# Reshaping an antibody against a GIY-YIG domain-containing protein

The surface our binder covers is a helical stretch of a GIY-YIG domain-containing protein, together with neighbouring loops. It mixes tryptophans, alanines and prolines with charged side chains. The binder is an antibody Fv with a heavy chain (HC) and a light chain (LC).

Target: MPARPTVYIMTNRPRGTLYVGVTGNLVRRVWEHRSHAMPGFTDRYNLEHLVWFEAHDRPGTAIQREKSLKRWRRQWKIELVEAHNPAWRDLWAQIAGP

Starting design: VH: QVQLVQSGAEVKKPGASVKVSCKASGYGSDSSLLNWMRQAPGQGLEWMGWILKFARLTTYADKFQGRVTFTLDTSISTAYMELSRLRSDDTAVYYCARPDYSDEISLGALDIWGQGTLVTVSS VL: DVVMTQSPLSLPVTLGQPASISCRSSQSLLVDDGNNYLHWYLQKPGQSPQLLIYLASNRASGVPDRFSGSGSGTDFTLKISRVEAEDVGVYYCMQSVQVPLTFGQGTKLEIK

Modelled complex:
């Protein structure tokens, strides 16, 4: 299964603290966040829930998207999540599948 | 608080199109996940879809896919719902509605509703 | 799609008496955050719907405390402890766990 560069959003609760990231391996990166394997923002705020992601064809496109999303107003990030995931479900099970 | 004001009632013939407007005003009106619902006379509420204003990202309920289009004119803070190839069973009151983001605890609820627009389709 | 089923569809009530409306969903509305994404609306005659209860049990601003919501998972109840004349209208439950957002059929509350 080819890995795709992916922009994603982690949170601790609905409309909680939001972290925007980009990765070439979404499953591994989200696992690292959930297991607190990486010191930093997501570890400090217990951001263990994946609530949104977007796969891209090219790393450059994904990086530009991530930079753009980081500059967005908090309300716009909330609205983006809710437009795709209205109940703020943790999407980990969806990506970690069999 | 945001207010949503819709366009007036319309009478259409089968096969025509209708375009209903929903104008937002008040603090925070420039941003929303704007929902569209309809309600046939004496019937329940039916979700038609939504538009994420800043991204112009639309989602349509399957029933309306191919007949409905949501658009925006951001210069006048107005959203539009256009329904084409009208039939008599499209007679309904059409509503726009959105969350109130000033209250971060009412997750998923639709707090703010337009007054409704009656569209009558008759031959 | 999540199917929402209300009962009863018609509810005549004597003023001052309690009323109870049931809403059942075809899938669990309980999410990992501990919330049930189930909301109740009242549509009074000639008006737009108004939010009464959000996330199963929380009263919206300005809603009298005679309204209460309960339930979890797939079974939900709206209760009115003492019905008043202003409570007349159609009550809808709505789920917001996934698109399409879906409503129950409505329960018409009337004073008998």
């Amino acid at each position: 299964m080819p890995a795709r560069p992916t922009v994603y959003i982690m949170t601790n609760r609905p409309r909680g603290t939001l972290y925007v990231g980009v990765t070439g391996n979404l499953v591994r990166r989200v696992w690292e966040h959930r297991s607190h394997a990486m010191p930093g923002f997501t570890d400090r705020y217990n951001l263990e829930h994946l609530v949104w992601f977007e796969a891209h064809d090219r790393p450059g496109t994904a990086i530009q998207r991530e930079k753009s999303l980081k500059r967005w107003r908090r309300q716009w990030k909330i609205e983006l999540v809710e437009a795709h995931n209205p109940a703020w479900r943790d999407l980990w099970a969806q990506i970690a599948g069999p | 608080q945001v207010q949503l004001v819709q366009s007036g009632a319309e009478v259409k013939k089968p096969g025509a199109s209708v375009k209903v407007s929903c104008k937002a005003s008040g603090y925070g009106s420039d941003s929303s996940l704007l929902n569209w619902m309809r309600q046939a006379p004496g019937q329940g509420l039916e979700w038609m879809g939504w538009i994420l204003k800043f991204a112009r990202l639309t989602t349509y309920a399957d029933k309306f896919q191919g007949r409905v289009t949501f658009t925006l004119d951001t210069s006048i803070s107005t959203a539009y719902m256009e329904l084409s190839r009208l039939r008599s069973d499209d007679t309904a009151v059409y509503y726009c509605a959105r969350p109130d983001y000033s209250d971060e605890i009412s997750l998923g609820a639709l707090d703010i509703w337009g007054q409704g627009t009656l569209v009558t389709v008759s031959s | 799609d999540v199917v929402m089923t209300q009962s009863p569809l018609s509810l005549p009530v004597t003023l001052g008496q309690p009323a109870s409306i049931s809403c059942r969903s075809s899938q669990s509305l309980l999410v990992d955050d501990g919330n049930n994404y189930l909301h109740w609306y009242l549509q009074k005659p000639g008006q737009s719907p108004q939010l009464l209860i959000y996330l199963a049990s929380n009263r919206a601003s300005g809603v009298p405390d005679r309204f209460s919501g309960s339930g979890s998972g797939t079974d939900f109840t709206l209760k009115i402890s003492r019905v008043e004349a202003e409570d007349v209208g159609v009550y809808y439950c709505m789920q917001s766990v996934q698109v399409p957002l879906t409503f129950g059929q409505g329960t018409k509350l009337e004073i008998k």

All structures and outcomes here are model predictions, so experiments might show something different.

Numbering is sequential along each chain. Binder residues carry HC or LC, and unprefixed residues belong to the target. Each step is compared with the parent, the best design so far.

## 1. LC Ser96Tyr

Problem: Does LC Ser96Tyr weaken or strengthen the association with the target?

Solution: It greatly weakens the predicted association, so the parent stays. The serine, in CDR-L3, only grazes Pro86 and Ala87. With tyrosine there is no reliable bound structure, perhaps because the ring has no room.

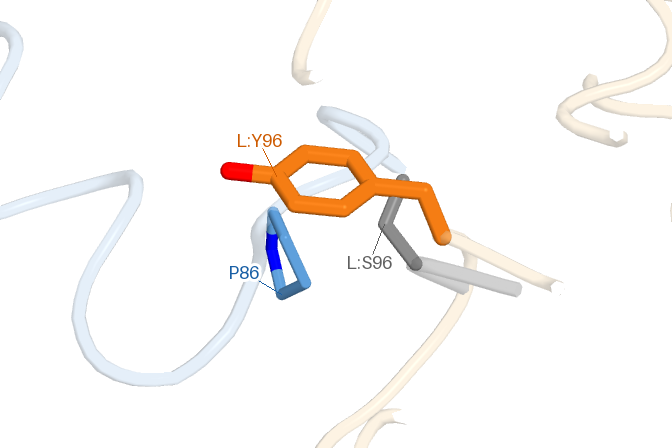
LC Ser96Tyr beside Pro86, with the old side chain gray, the new one orange and the target blue. In every panel, a dashed line is a polar contact in that particular model; a bond that most other predictions lack is treated as absent in the text.

## 2. HC Ser32Gly

Problem: Does HC Ser32Gly reduce how well the binder holds on?

Solution: No, the predicted hold becomes firmer, and we keep the substitution. In CDR-H1, the serine's glancing contact with Glu79 gives way to a hydrogen bond from the glycine backbone. LC Asp32 also gains a hydrogen bond to the Asp90 backbone. Without a side chain here, the loop may settle more easily against the helix.

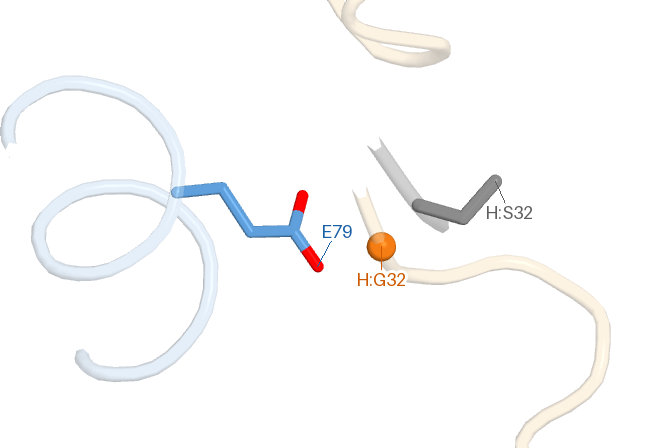
HC Ser32Gly beside Glu79.

## 3. HC Leu107Ala

Problem: In the model, does HC Leu107Ala tighten or loosen the complex?

Solution: It loosens the modelled complex and is dropped. The CDR-H3 leucine rests on Pro14 and Arg15, whereas alanine makes no lasting contact, presumably for lack of reach. HC Tyr101 loses Arg15 and Gln75, and HC Asp30 loses its salt bridge to Arg73, although the LC gains contacts with Ala87 and Arg89.

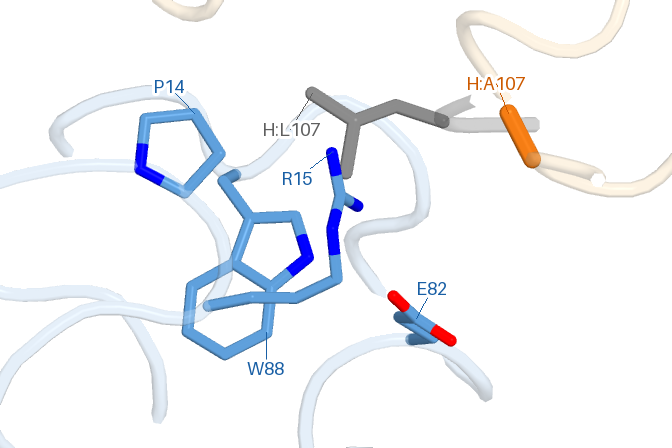
HC Leu107Ala with Pro14 and Arg15.

## 4. HC Gly32Pro

Problem: Would HC Gly32Pro compromise the binder's hold?

Solution: Yes, severely, by prediction, so glycine stays. Its backbone bonds to Glu79, while the proline variant cannot be placed with confidence. Proline restricts the backbone and lacks an amide hydrogen, and either could disrupt that arrangement.

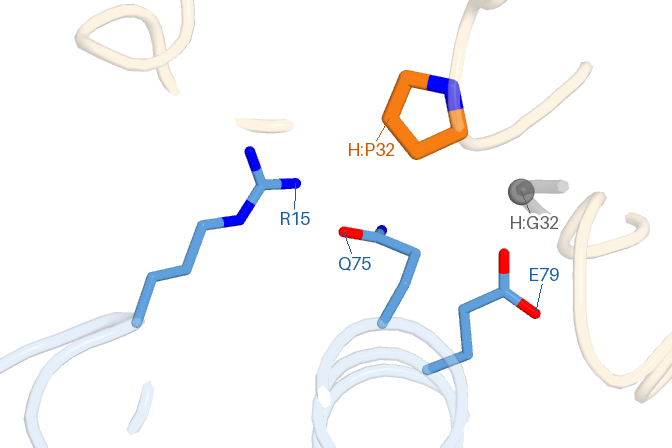
HC Gly32Pro with Arg15, Gln75 and Glu79.

## 5. HC Phe54Val

Problem: If we swap in HC Phe54Val, does the binder hold on any differently?

Solution: Yes, it is predicted to hold better, and this becomes the parent. In CDR-H2, phenylalanine lies against Trp72, Trp76 and Glu79, and valine keeps only the tryptophans. HC Ser31 gains a hydrogen bond to Gln75 and HC Leu52 reaches Ala83, though LC Asp32 loses its bond to Asp90. A compact hydrophobic group may let neighbouring residues fit more closely.

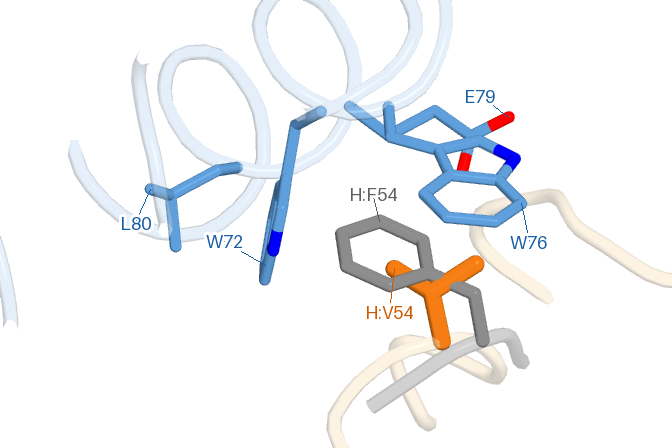
HC Phe54Val with Trp72, Trp76, Glu79 and Leu80.

## 6. HC Leu107Ala

Problem: On this new parent, does HC Leu107Ala weaken or strengthen the association?

Solution: It sharply weakens the computed association, and leucine stays. Alanine again gives up Pro14 and Arg15. LC Val31 trades Arg89 for Ala87, and LC Tyr37 loses its hydrogen bond to the Ala87 backbone, suggesting that the leucine also helps position the LC.

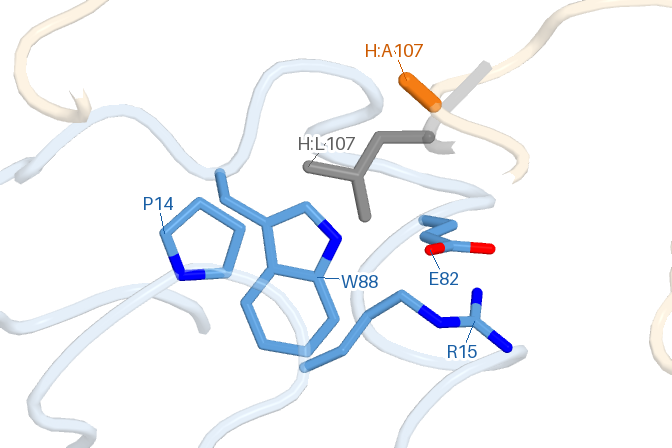
HC Leu107Ala with Pro14, Arg15, Glu82 and Trp88.

## 7. HC Ser31Asp + HC Leu52Ile + LC Asp33Lys + LC Val97Trp

Problem: Do these substitutions together reduce the hold?

Solution: Yes, the predicted hold falls steeply, and none is kept. In the parent, HC Ser31 hydrogen-bonds to Gln75 and Glu79, and HC Leu52 covers Glu79, Leu80 and Ala83. LC Asp33 meets Pro14, and LC Val97 meets Ala87. Aspartate might repel Glu79, but the variant has no trustworthy structure and we cannot single out a cause.

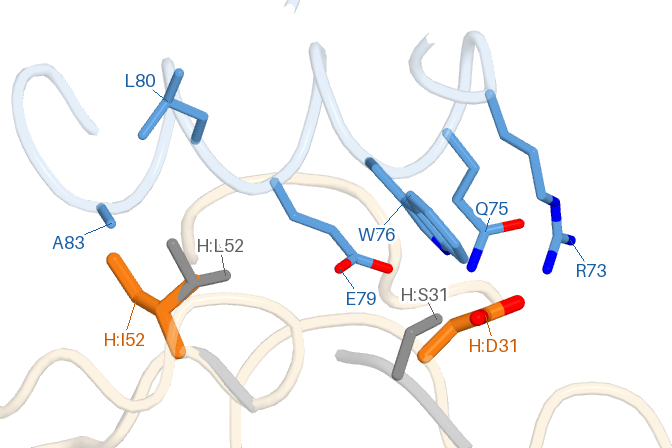
HC Leu52Ile + HC Ser31Asp laid onto the parent's pose, with Gln75, Glu79, Leu80 and Ala83.

## 8. HC Tyr101Phe + HC Glu104Tyr + HC Ser106Thr + LC Ser96Tyr

Problem: Does this combination tighten or loosen the complex?

Solution: It loosens the modelled complex greatly, and the parent stands. There, HC Tyr101 contacts Arg15, Gln75 and Glu79, HC Glu104 touches Arg15 and forms a salt bridge with Arg74, and HC Ser106 has no steady partner. The variant's placement is uncertain. LC Ser96Tyr, beside Pro86 and Ala87, could suffice to explain this, given step 1, but the others may contribute.

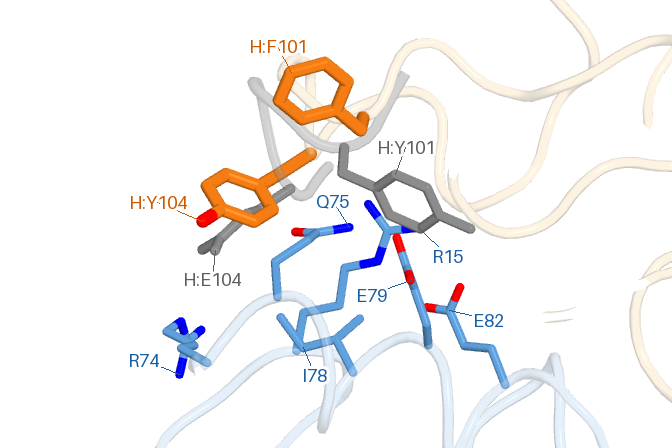
HC Tyr101Phe + HC Glu104Tyr with Arg15, Arg74, Gln75 and Glu79.

## 9. HC Leu57Asn

Problem: Would HC Leu57Asn compromise the hold?

Solution: Yes, the expected loss is large, so we keep leucine. Both side chains merely brush His84 from CDR-H2. Elsewhere, HC Trp50 exchanges Pro86 for His84 and a hydrogen bond to the Ala83 backbone, and LC Val99 picks up Pro86. HC Leu52 loses Ala83, and LC Val97 loses Ala87. The direct contact does not explain the result, though this rearrangement might.

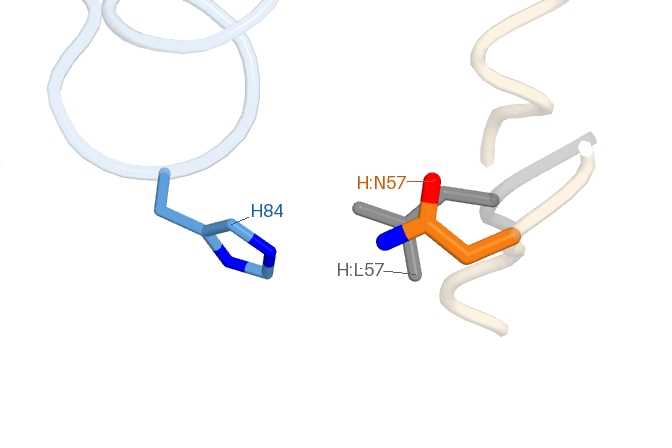
HC Leu57Asn beside His84.

## 10. HC Glu104Phe + HC Leu107Ala + HC Asp111Val + LC Asp33Arg

Problem: If we swap in this set, does the binder hold on any differently?

Solution: Yes, the predicted hold improves, and the whole set enters the parent. HC Phe104 gives up the Arg74 salt bridge and only skims Arg13, Pro14, Arg15 and Arg74. HC Ala107 keeps Arg15 but loses Pro14. LC Arg33 also loses Pro14, and HC position 111 has no stable contact before or after.

Meanwhile, the HC Asp100 backbone gains a hydrogen bond to Arg15, LC Val31 adds Ala87, and LC Asp32 regains the Asp90 backbone. CDR-H3 may be resettling around Arg15. No single substitution earns the credit, but notice that one which is harmful alone can belong to a favorable combination.

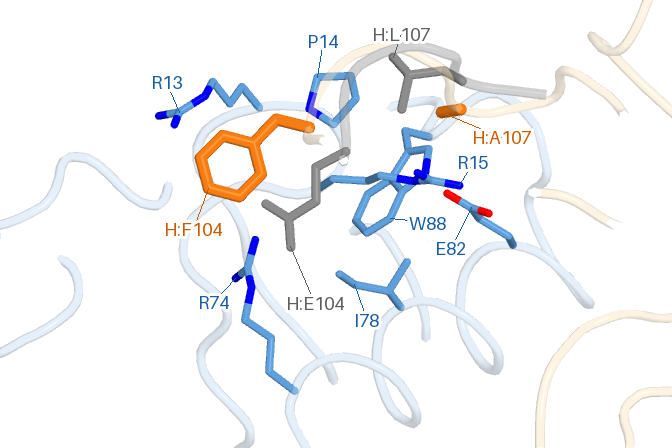
HC Leu107Ala + HC Glu104Phe with Arg13, Pro14, Arg15 and Arg74.

## 11. HC Val54Phe + HC Pro99Arg + HC Tyr101Lys + LC Val31Ile

Problem: Does this variant weaken or strengthen the association?

Solution: The predicted association is far weaker, so the parent stays. There, HC Val54 meets Trp72 and Trp76, HC Pro99 grazes Arg15, HC Tyr101 spans Arg15, Gln75, Ile78 and Glu79, and LC Val31 covers Ala87 and Arg89. The variant yields no dependable structure. Reversing step 5 and adding positive charge near Arg15 are both plausible causes.

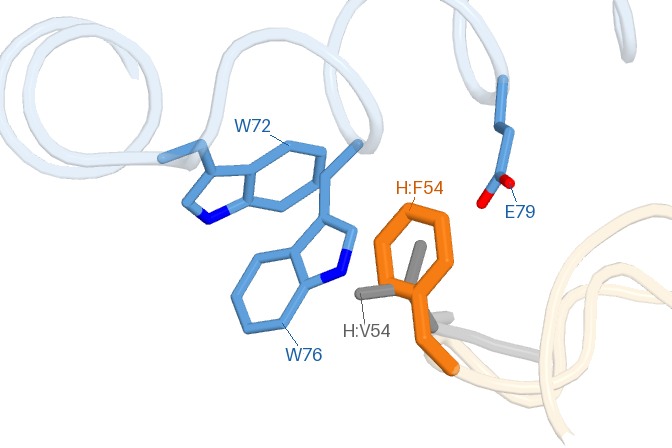
HC Val54Phe with Trp72, Trp76 and Glu79.

## 12. LC Ser96Phe

Problem: Does LC Ser96Phe reduce the hold?

Solution: Yes, the computed hold drops greatly, and serine stays. Its light contact with Pro86 and Ala87 gives way to an uncertain placement. Since phenylalanine behaves like tyrosine, ring bulk is a likelier cause than tyrosine's hydroxyl.

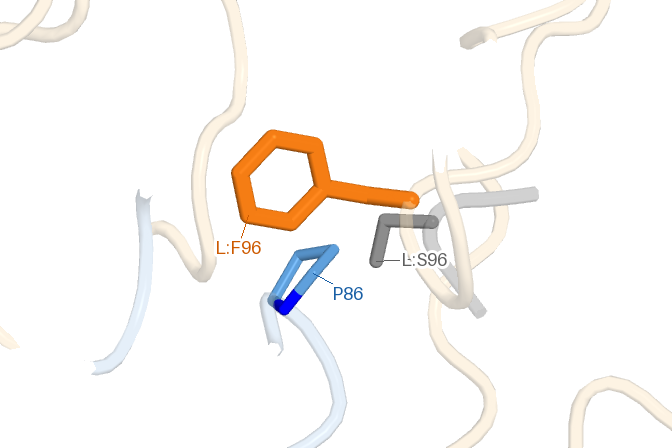
LC Ser96Phe beside Pro86.

## 13. HC Tyr101Thr

Problem: Does HC Tyr101Thr tighten or loosen the complex?

Solution: It loosens the modelled complex and is not kept. Threonine retains Arg15 and Ile78 and hydrogen-bonds to Glu79, but loses the packing against Gln75 and Glu79. The new bond apparently cannot replace a broad aromatic surface.

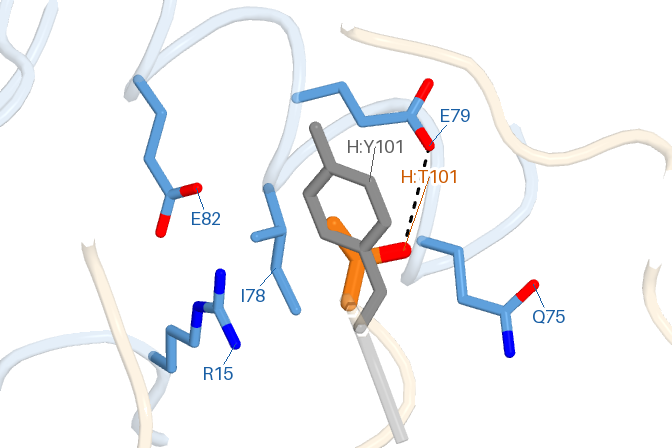
HC Tyr101Thr with Arg15, Gln75, Ile78 and Glu79.

## 14. HC Gly32Leu + HC Asp103Gly + HC Ser106Arg + LC Ser96Phe

Problem: Would these substitutions compromise the hold?

Solution: Yes, the predicted loss is severe, and all are dropped. In the parent, the HC Gly32 and HC Asp103 backbones bond to Glu79 and Arg15 respectively. HC Ser106 brushes Arg15, and LC Ser96 brushes Pro86 and Ala87. No convincing complex emerges for the variant. LC Ser96Phe is very damaging alone, so we learn little about its companions.

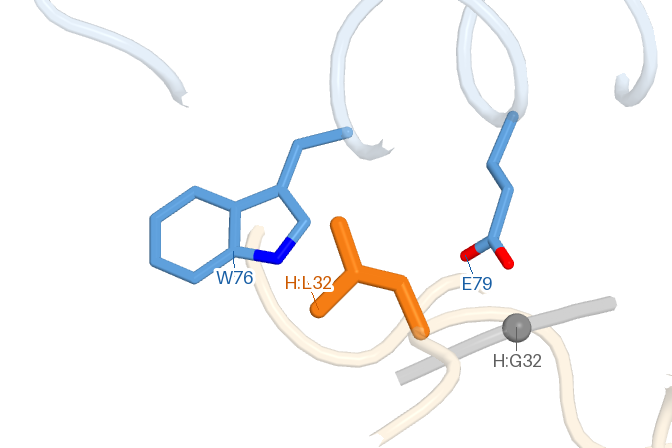
HC Gly32Leu with Trp76 and Glu79.

## 15. HC Gly32Glu

Problem: If we swap in HC Gly32Glu, does the binder hold on any differently?

Solution: Yes, it is predicted to hold less well, so glycine remains. The backbone bond to Glu79 survives, but HC Ser31 loses its bond to Gln75. Added bulk, or negative charge near Glu79, may shift the loop.

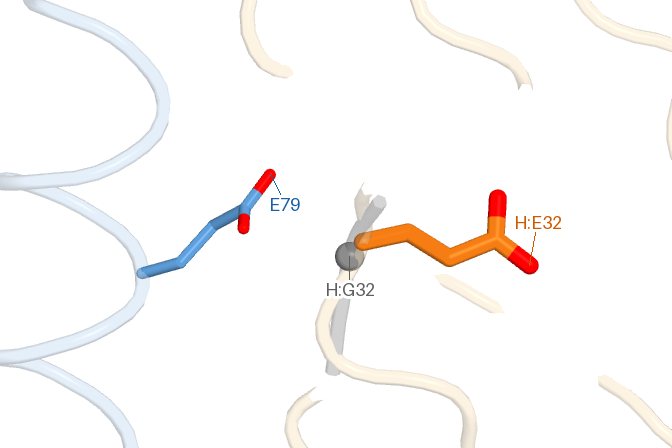
HC Gly32Glu beside Glu79.

## What this target wants

The best design comes from step 10 and is predicted to bind far better than the start. It carries HC Ser32Gly + HC Phe54Val + HC Glu104Phe + HC Leu107Ala + HC Asp111Val + LC Asp33Arg.

Final design: VH: QVQLVQSGAEVKKPGASVKVSCKASGYGSDSGLLNWMRQAPGQGLEWMGWILKVARLTTYADKFQGRVTFTLDTSISTAYMELSRLRSDDTAVYYCARPDYSDFISAGALVIWGQGTLVTVSS VL: DVVMTQSPLSLPVTLGQPASISCRSSQSLLVDRGNNYLHWYLQKPGQSPQLLIYLASNRASGVPDRFSGSGSGTDFTLKISRVEAEDVGVYYCMQSVQVPLTFGQGTKLEIK

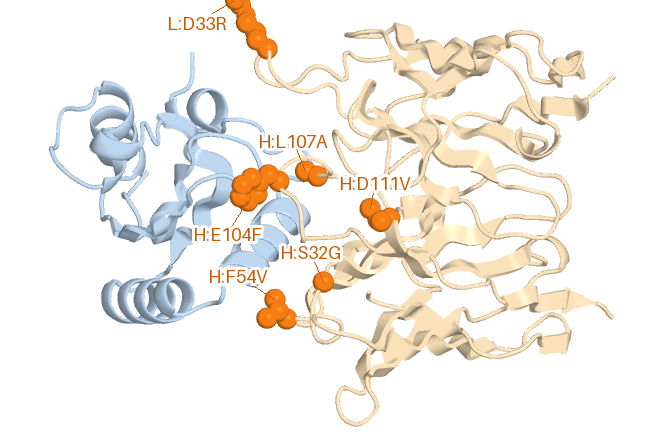
The final complex, with the target pale blue, the binder pale orange and side chains that differ from the start as orange spheres.

Along the helix, the predictions favor small residues that hydrogen-bond: HC Ser31 to Gln75 and Glu79, and the HC Gly32 backbone to Glu79. Compact, hydrophobic HC Val54 suits Trp72 and Trp76, while HC Leu33, HC Trp50 and HC Leu52 supply nonpolar packing around Ala83.

Arg15 is met by CDR-H3 backbone hydrogen bonds, HC Ala107 and aromatic HC Tyr101, which also reaches the helix. The loop from Ala87 to Asp90 takes packing from LC Val31 and LC Val97, and its backbone takes hydrogen bonds from LC Tyr37 and LC Asp32.

The predictions disfavor aromatic rings at LC 96, proline or glutamate at HC 32, asparagine at HC 57 and threonine at HC 101. They also disfavor shortening HC Leu107 to alanine on its own.